# Designing a minibinder against an RNA methyltransferase

The target is an RNA methyltransferase from Gammaproteobacteria.

Target sequence: MTQPEGFSCIGLINPKSPENVGAIMRAAGCYGVASVFYTGTRYDRAKQFVTDTKRVSDHIPLIGVERLQDVLPLGCVPVAVEMVEGAVELPRYRHPRRAFYIFGSEDEQLAKTREIREWCRDVVYIPTIGCMNLAASVNVVLYDRLAKGNRMQE

Starting binder: SPDILYEVDIKGSRINEGGEIEKVRVVFKALSSLAGERPIAATQELMAKGFHIDSAHIEPAKN

The two are predicted to dock like this:
């Protein structure tokens, strides 16, 4: 039975900023992410007021959903990215071959969304001194995954 | 596990060979056992045909 090589998706909890979502979509294209899912209505409302002088990635689906738990792709491990007690620091984390990375919003931490955090099998954090922008956090996690390529867990 | 039915609603647009805007809407239902794979594939298919995705949403289906 042939196993597919690495697969990743991104879930965004109630994002607000079209600039952040756009940056995330550009990163998704660079790293070969299969799809980006998001919850909430803030992005949908905000994007209608943005002058579109640059397209987000035309190759990566961006799909609004009511709940991220409802769209977990088959065999994917949900991985929360948040600095909370018990989280594994990213440099020591072995990424699943199929991963669904969950990020909180610009102004709301995943820690306040207990249901989502409890649903995720793994919780990782980026060990930095200061807070990191949402889109920057996505890029760091995706590059760490790329860099660790052949050391992924099942 | 229980089957939960989802409705997928994808709206796309492109400029055709005549320079006019062509719009499409793809709506279908999918079972929870096929969760994220069906919406991803459907969205990618429209993108491959040159459509910009204006919106793509998944909601639990009405009973």
């Amino acid at each position: 039975m042939t196993q597919p090589e690495g697969f990743s998706c991104i879930g965004l909890i109630n994002p607000k900023s079209p600039e952040n979502v756009g940056a995330i979509m550009r990163a998704a294209g660079c790293y070969g992410v299969a799809s980006v899912f998001y919850t909430g209505t803030r992005y949908d409302r905000a994007k209608q007021f943005v002058t579109d002088t640059k397209r987000v990635s035309d190759h990566i689906p961006l799909i609004g959903v009511e709940r991220l738990q409802d769209v977990l792709p088959l065999g994917c491990v949900p991985v929360a990215v948040e600095m909370v007690e018990g989280a594994v620091e990213l440099p020591r984390y072995r990424h699943p071959r199929r991963a669904f990375y969950i990020f909180g919003s610009e102004d709301e931490q995943l820690a306040k969304t207990r249901e989502i955090r409890e649903w995720c099998r793994d919780v990782v954090y980026i060990p930095t001194i200061g807070c990191m922008n949402l889109a920057a956090s996505v890029n760091v996690v995706l590059y760490d995954r790329l860099a660790k390529g052949n050391r992924m867990q099942e | 596990s229980p089957d939960i039915l989802y409705e997928v609603d994808i709206k796309g647009s492109r400029i055709n060979e005549g320079g006019e805007i062509e719009k499409v809407r793809v709506v279908f239902k999918a079972l929870s056992s096929l969760a994220g794979e069906r919406p991803i594939a459907a969205t990618q298919e429209l993108m491959a045909k040159g459509f910009h995705i204006d919106s793509a949403h998944i909601e639990p289906a009405k009973n």

Every structure and outcome here reflects a computer prediction of the interface, not a laboratory measurement.

## The binder's helix and pairing strand

Design 1. What happens with phenylalanine in place of the binder's Glu37 and tyrosine in place of His52? Glu37 touches target Pro73, hydrogen-bonds to the Leu74 backbone and forms a salt bridge with Arg98; His52 hydrogen-bonds to target Arg55.

Result: This is a poorer predicted binder than the start, with no reliable placement on the target. Either change could be responsible.

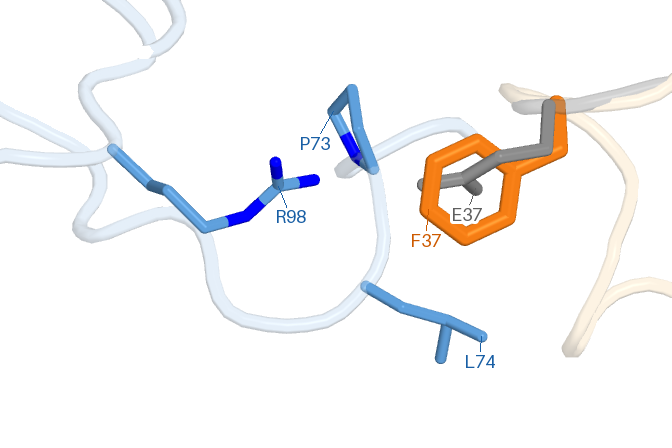
Phenylalanine (new, orange) in place of Glu37 (old, gray), with target Pro73, Leu74 and Arg98 (blue). Dashes in these pictures mark polar contacts in a single prediction; the text goes by what most predictions agree on, which may be fewer bonds.

Design 2. What about tyrosine in place of Pro39 and asparagine in place of His57? Pro39 grazes target Ile63, while His57 hydrogen-bonds to target Asp44 and rests on Gly64.

Result: The pair makes a far poorer predicted binder. Its position is uncertain, so contacts cannot explain the drop.

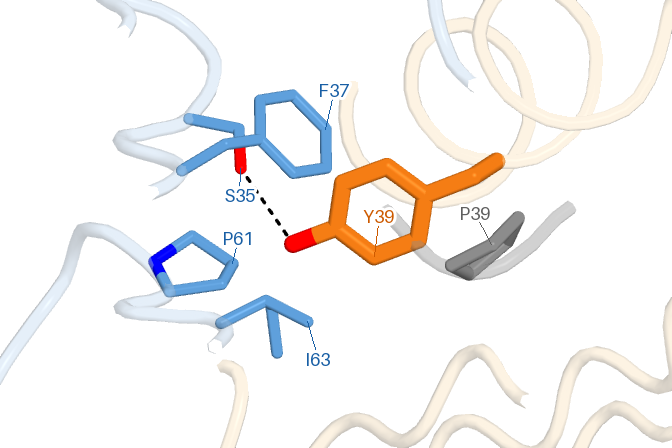
Tyrosine in place of Pro39, with target Phe37, Pro61 and Ile63.

Design 3. Binder Ile40 lies against target Ser35 and Phe37. How does alanine fare in its place?

Result: This too is a far poorer predicted binder, without a dependable pose. A lone methyl group probably cannot cover the surface that isoleucine buries.

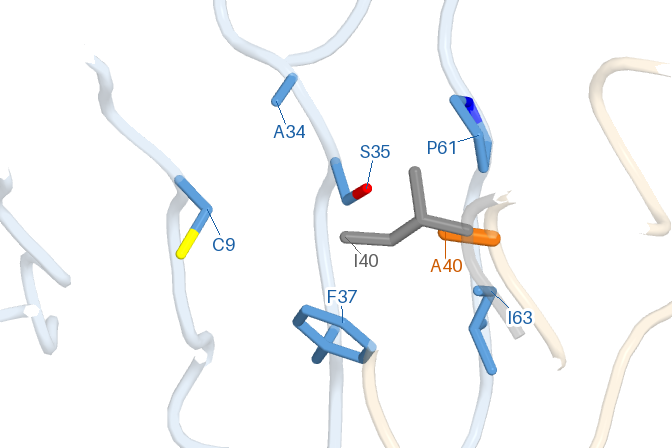
Alanine in place of Ile40, with target Ser35 and Phe37.

Design 4. What follows from asparagine in place of Gln44, which touches target Pro61, and lysine in place of Pro60, which touches target Glu66?

Result: A far better predicted binder emerges, and both changes enter the running best. Asn44 still meets target Pro61, and Lys60 only brushes Glu66. Binder His52 gains a hydrogen bond to target Asp58, binder Ala35 leaves target Val71, and binder Glu59 nears the like-charged target Glu66. These mixed shifts do not clearly explain the gain, and neither change can be credited alone.

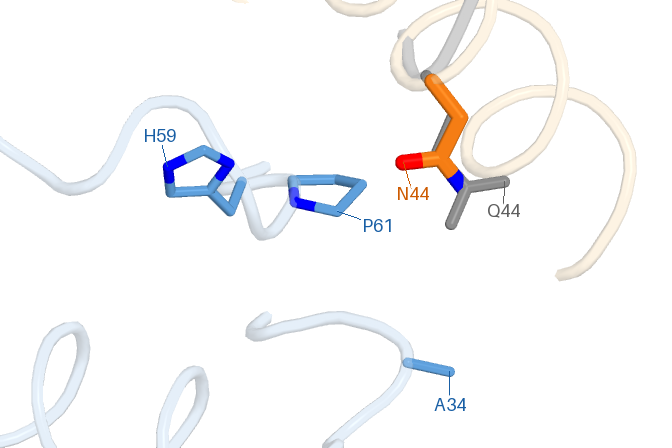
Asparagine in place of Gln44, with target Ala34, His59 and Pro61.

Design 5. What does asparagine in place of His57, the partner of target Asp44 and Gly64, do by itself?

Result: It gives a poorer predicted binder than the running best. Asn57 only skims target Asp44, Ile63 and Gly64, and is probably too short to keep the hydrogen bond.

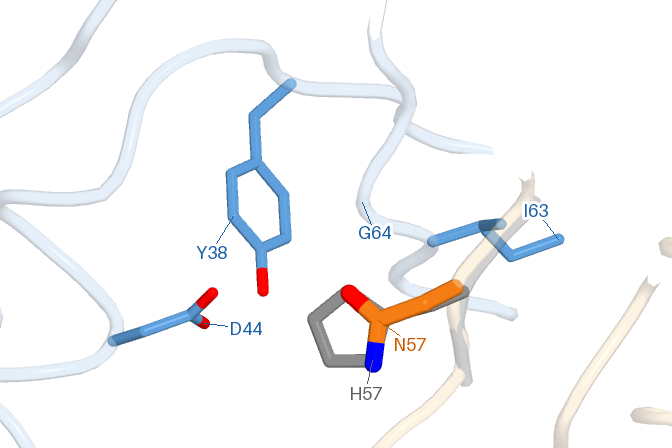
Asparagine in place of His57, with target Asp44, Ile63 and Gly64.

Design 6. How about phenylalanine in place of Ala56 and histidine in place of Glu59? Ala56 touches target Ile63 and pairs backbones with Gly64; Glu59 sits near target Glu66.

Result: The design is a far poorer predicted binder and cannot be placed confidently. A bulky ring may crowd the paired strands, though the histidine could also contribute.

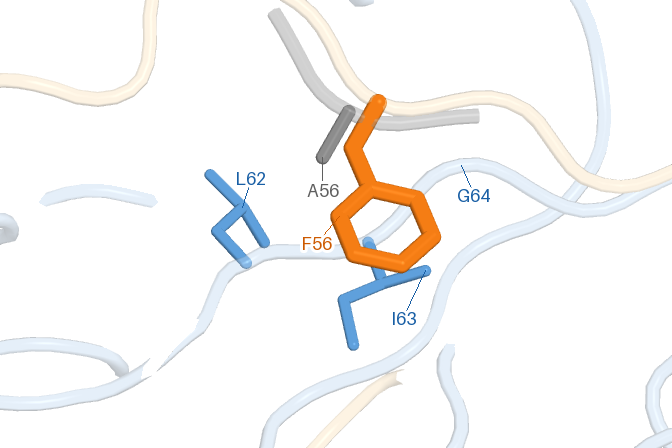
Phenylalanine in place of Ala56, with target Leu62, Ile63 and Gly64.

## Along the binder's helix

Design 7. Binder Met47 spreads across the target loop of Asp58, His59, Ile60 and Pro61. What if serine takes its place?

Result: Serine makes a far poorer predicted binder. It just reaches target Asp58, and binder Asn44 loses target Pro61, although binder His57 gains a hydrogen bond to target Tyr38. The loop seems to need a long nonpolar side chain.

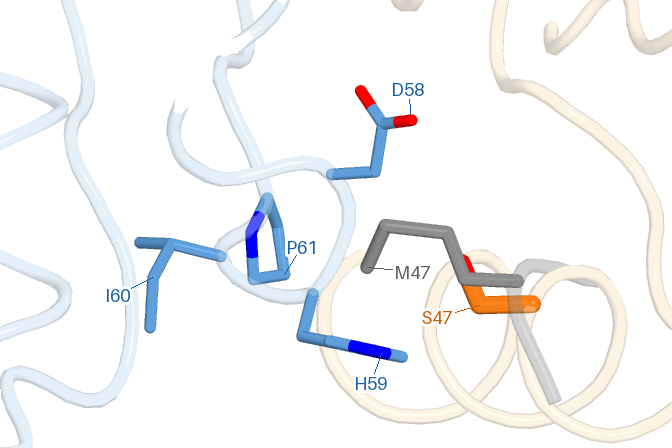
Serine in place of Met47, with target Asp58 through Pro61.

Design 8. What comes of valine in place of Thr43, which rests on target Pro61?

Result: It is a comparable predicted binder and is not kept. Val43 touches target Pro61 and Ile63, while binder His52 loses its bond to target Asp58. Threonine's hydroxyl appears dispensable.

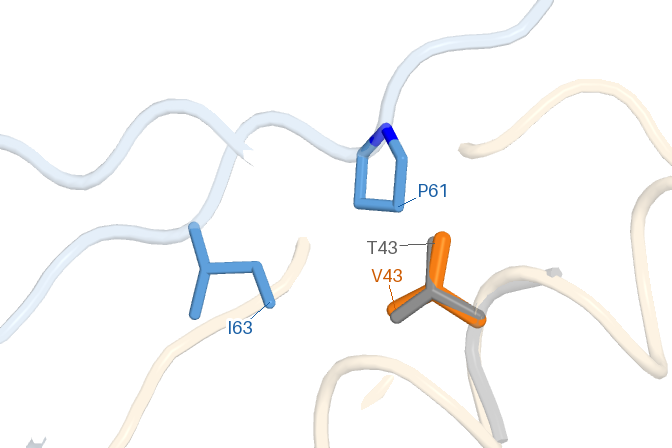
Valine in place of Thr43, with target Pro61 and Ile63.

Design 9. What about tyrosine in place of Glu37, which meets target Pro73, Leu74 and Arg98, plus isoleucine in place of Thr43, on target Pro61?

Result: Neither a better nor a poorer predicted binder, it leaves the running best unchanged. Tyr37 keeps those partners, hydrogen-bonding to Arg98 and the Leu74 backbone. Ile43 adds target Ile63, and binder Lys60 gains a backbone hydrogen bond to target Glu66. Tyrosine's hydroxyl may stand in for the carboxylate.

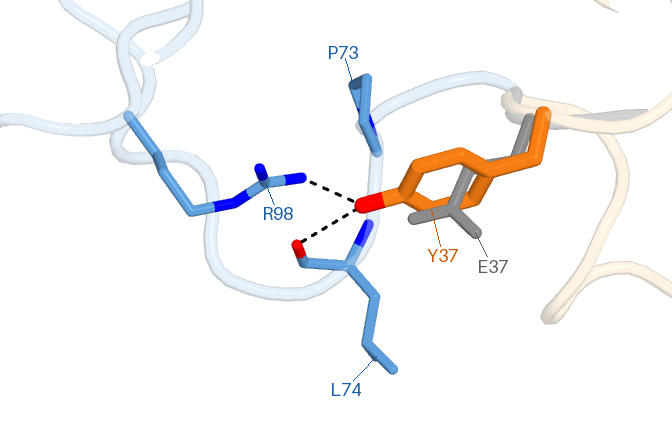
Tyrosine in place of Glu37, with target Pro73, Leu74 and Arg98.

## The target from Glu66 to Leu74

Design 10. Binder Tyr6, on the first strand, leans on target Asp70 and hydrogen-bonds to it. How does leucine do in its place?

Result: This better predicted binder becomes the running best. Leu6 touches Asp70 without the hydrogen bond. Binder Ile4 and Ala35 now reach target Asp70 and Val71 respectively, and binder Ile58 gains a backbone bond with target Glu66, while binder Glu37 leaves target Pro73. The smaller side chain may let its neighbors settle closer.

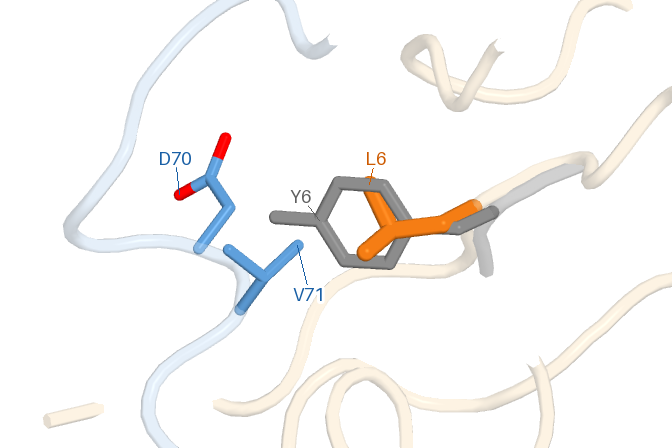
Leucine in place of Tyr6, with target Asp70 and Val71.

Design 11. What is the effect of threonine in place of Glu59, which lies against the similarly negative target Glu66?

Result: The design is about as good a predicted binder and is not carried forward. Thr59 keeps the contact without the charge, suggesting that the repulsion costs little.

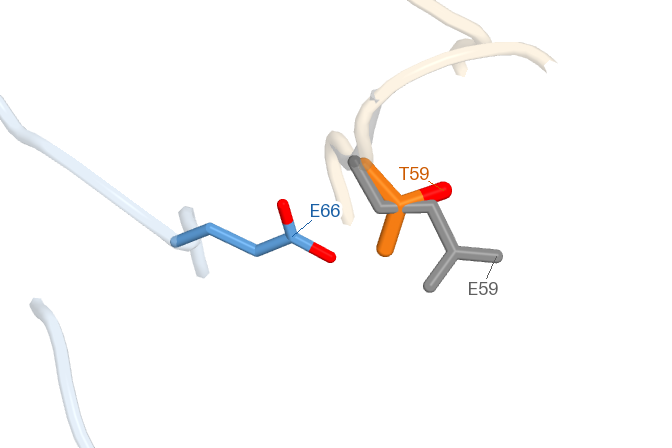
Threonine in place of Glu59, with target Glu66.

Design 12. Binder Glu37 currently forms a salt bridge with target Arg98. What if aspartate takes its place?

Result: An equivalent predicted binder results, so Glu37 stays. Asp37 trades the bridge for contact with target Pro73 and a hydrogen bond to the Leu74 backbone, which may compensate. Binder His52 meets target Arg55, and binder Ala35 leaves target Val71.

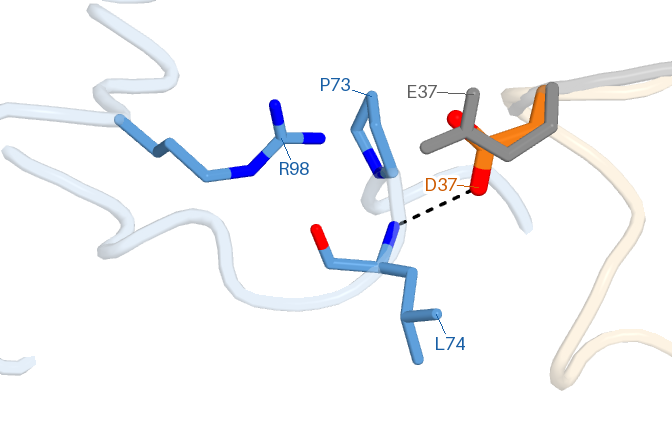
Aspartate in place of Glu37, with target Pro73, Leu74 and Arg98.

## The helix face near target Phe37 and Pro61

Design 13. How does arginine in place of Met47 fare on the target loop that methionine covers, Asp58 through Pro61?

Result: It yields a far poorer predicted binder. Arg47 hydrogen-bonds to the backbone of target Asp58 and His59 but nestles only against Asp58. Binder Ile53 gains a backbone bond to target Ser57, and binder Ala35 loses target Val71. Polar bonds apparently cannot replace nonpolar cover over target Ile60 and Pro61.

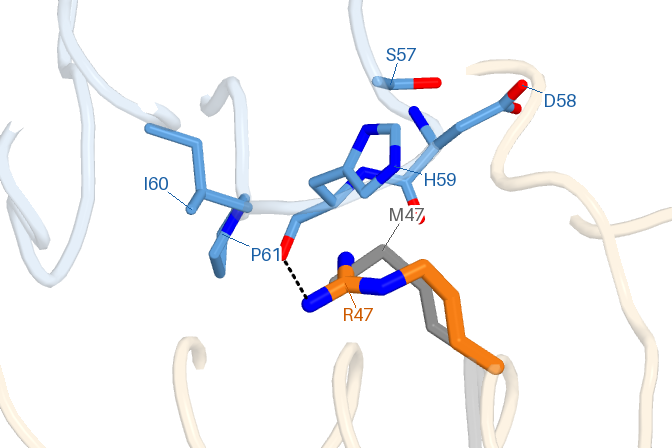
Arginine in place of Met47, with target Ser57 through Pro61.

Design 14. What happens with methionine in place of Ser32 and glutamine in place of Ile40? Ser32, in a loop, grazes target Asp70; Ile40 covers target Ser35 and Phe37.

Result: This is a far poorer predicted binder, with no trustworthy pose. Given design 3, losing isoleucine is the likelier cause, though neither change is isolated.

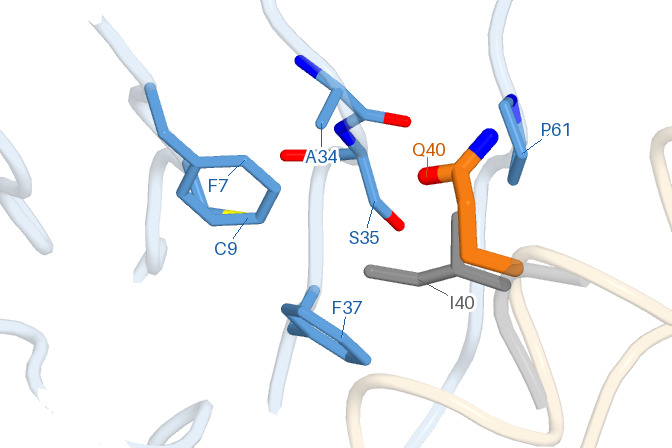
Glutamine in place of Ile40, laid onto the earlier design's pose, with target Ser35 and Phe37.

Design 15. What does alanine do in place of Pro39, a helix residue that scarcely reaches target Ile63?

Result: Alanine gives a better predicted binder and joins the running best. Its contact with Ile63 remains faint. Binder Ser32 and Glu37 settle on target Asp70 and Pro73 respectively, while binder Ile4 and Ala35 lose their contacts. The benefit may be indirect, since alanine generally suits a helix.

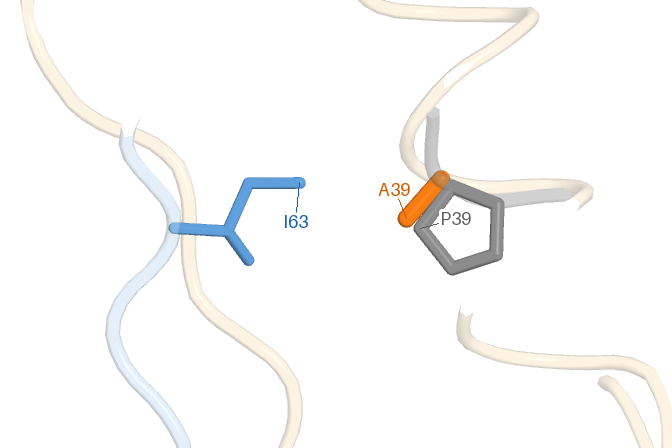
Alanine in place of Pro39, with target Ile63.

## The strand beside target Glu66

Design 16. What about isoleucine in place of Glu37 and glutamine in place of Ile58? Glu37 meets target Pro73 and Arg98. Ile58 lies on target Ile63, Val65 and Val71, pairing backbones with Gly64 and Glu66.

Result: Together they make a far poorer predicted binder. Ile37 touches target Phe7 and Pro73 without the salt bridge. Gln58 keeps the backbone bonds but loses target Ile63, and binder His52 loses its bond to target Asp58. A polar amide probably suits this greasy patch badly, but either change may contribute.

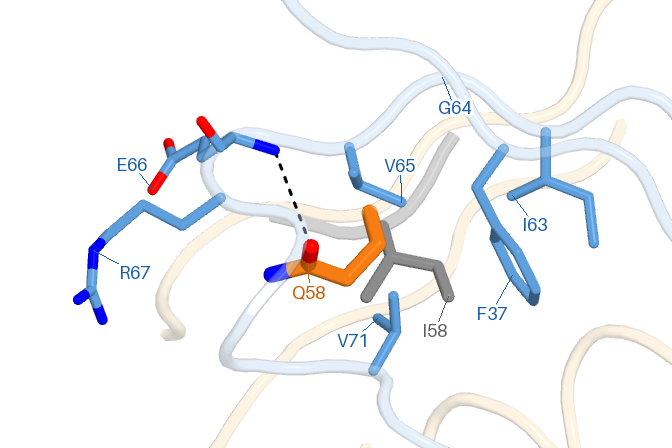
Glutamine in place of Ile58, with target Ile63, Val65 and Val71.

Design 17. With Ala39 present, how does threonine fare in place of Glu59, still against target Glu66?

Result: It is again a similar predicted binder and is not kept. Thr59 touches Glu66 without repulsion, but binder Ile58 loses its backbone bond to that residue.

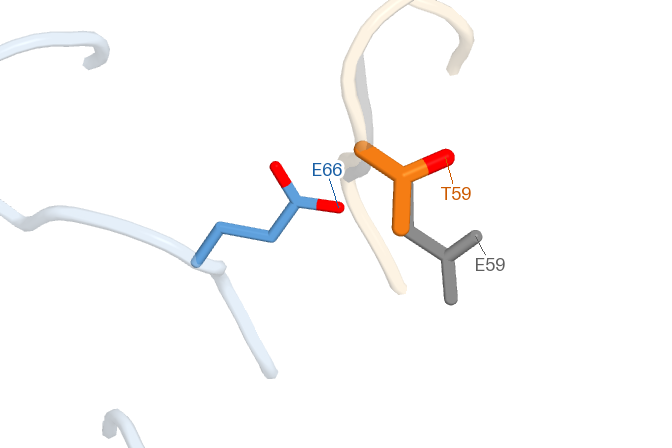
Threonine in place of Glu59, beside target Glu66.

## The whole interface

Design 15 is the overall best, carrying Leu6, Ala39, Asn44 and Lys60. It is a far better predicted binder than the start, with a confidently modelled interface.

Final binder: SPDILLEVDIKGSRINEGGEIEKVRVVFKALSSLAGERAIAATNELMAKGFHIDSAHIEKAKN

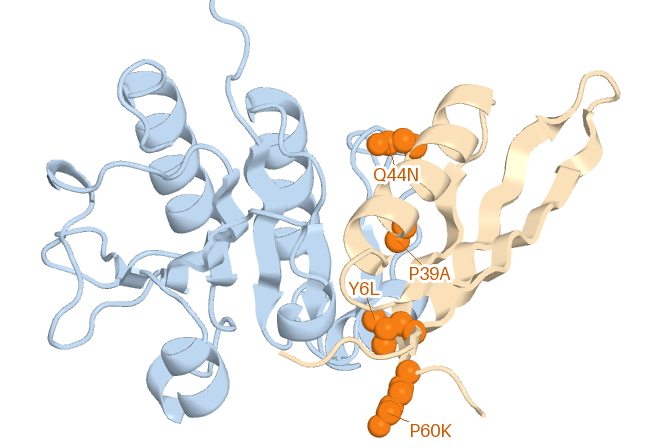
The final complex, with the target pale blue, the binder pale orange and side chains that differ from the start as orange spheres.

The predictions favor a binder with substantial nonpolar side chains: Ile40 on target Ser35 and Phe37, Met47 across target Asp58 through Pro61, and probably Ile58 on target Ile63, Val65 and Val71. They also favor a strand paired with target Gly64 and Glu66, carrying His57 to reach target Asp44 and probably a small residue at position 56.

Elsewhere on the binder, they prefer leucine to tyrosine at 6, alanine to proline at 39, and Asn44 with Lys60 as a pair. Positions 43 and 59 tolerate some variation, and the residues tolerated at 37 can all form side-chain hydrogen bonds. They argue against shrinking Ile40, Met47 or His57, and against trading nonpolar packing for polar groups, even when new hydrogen bonds appear.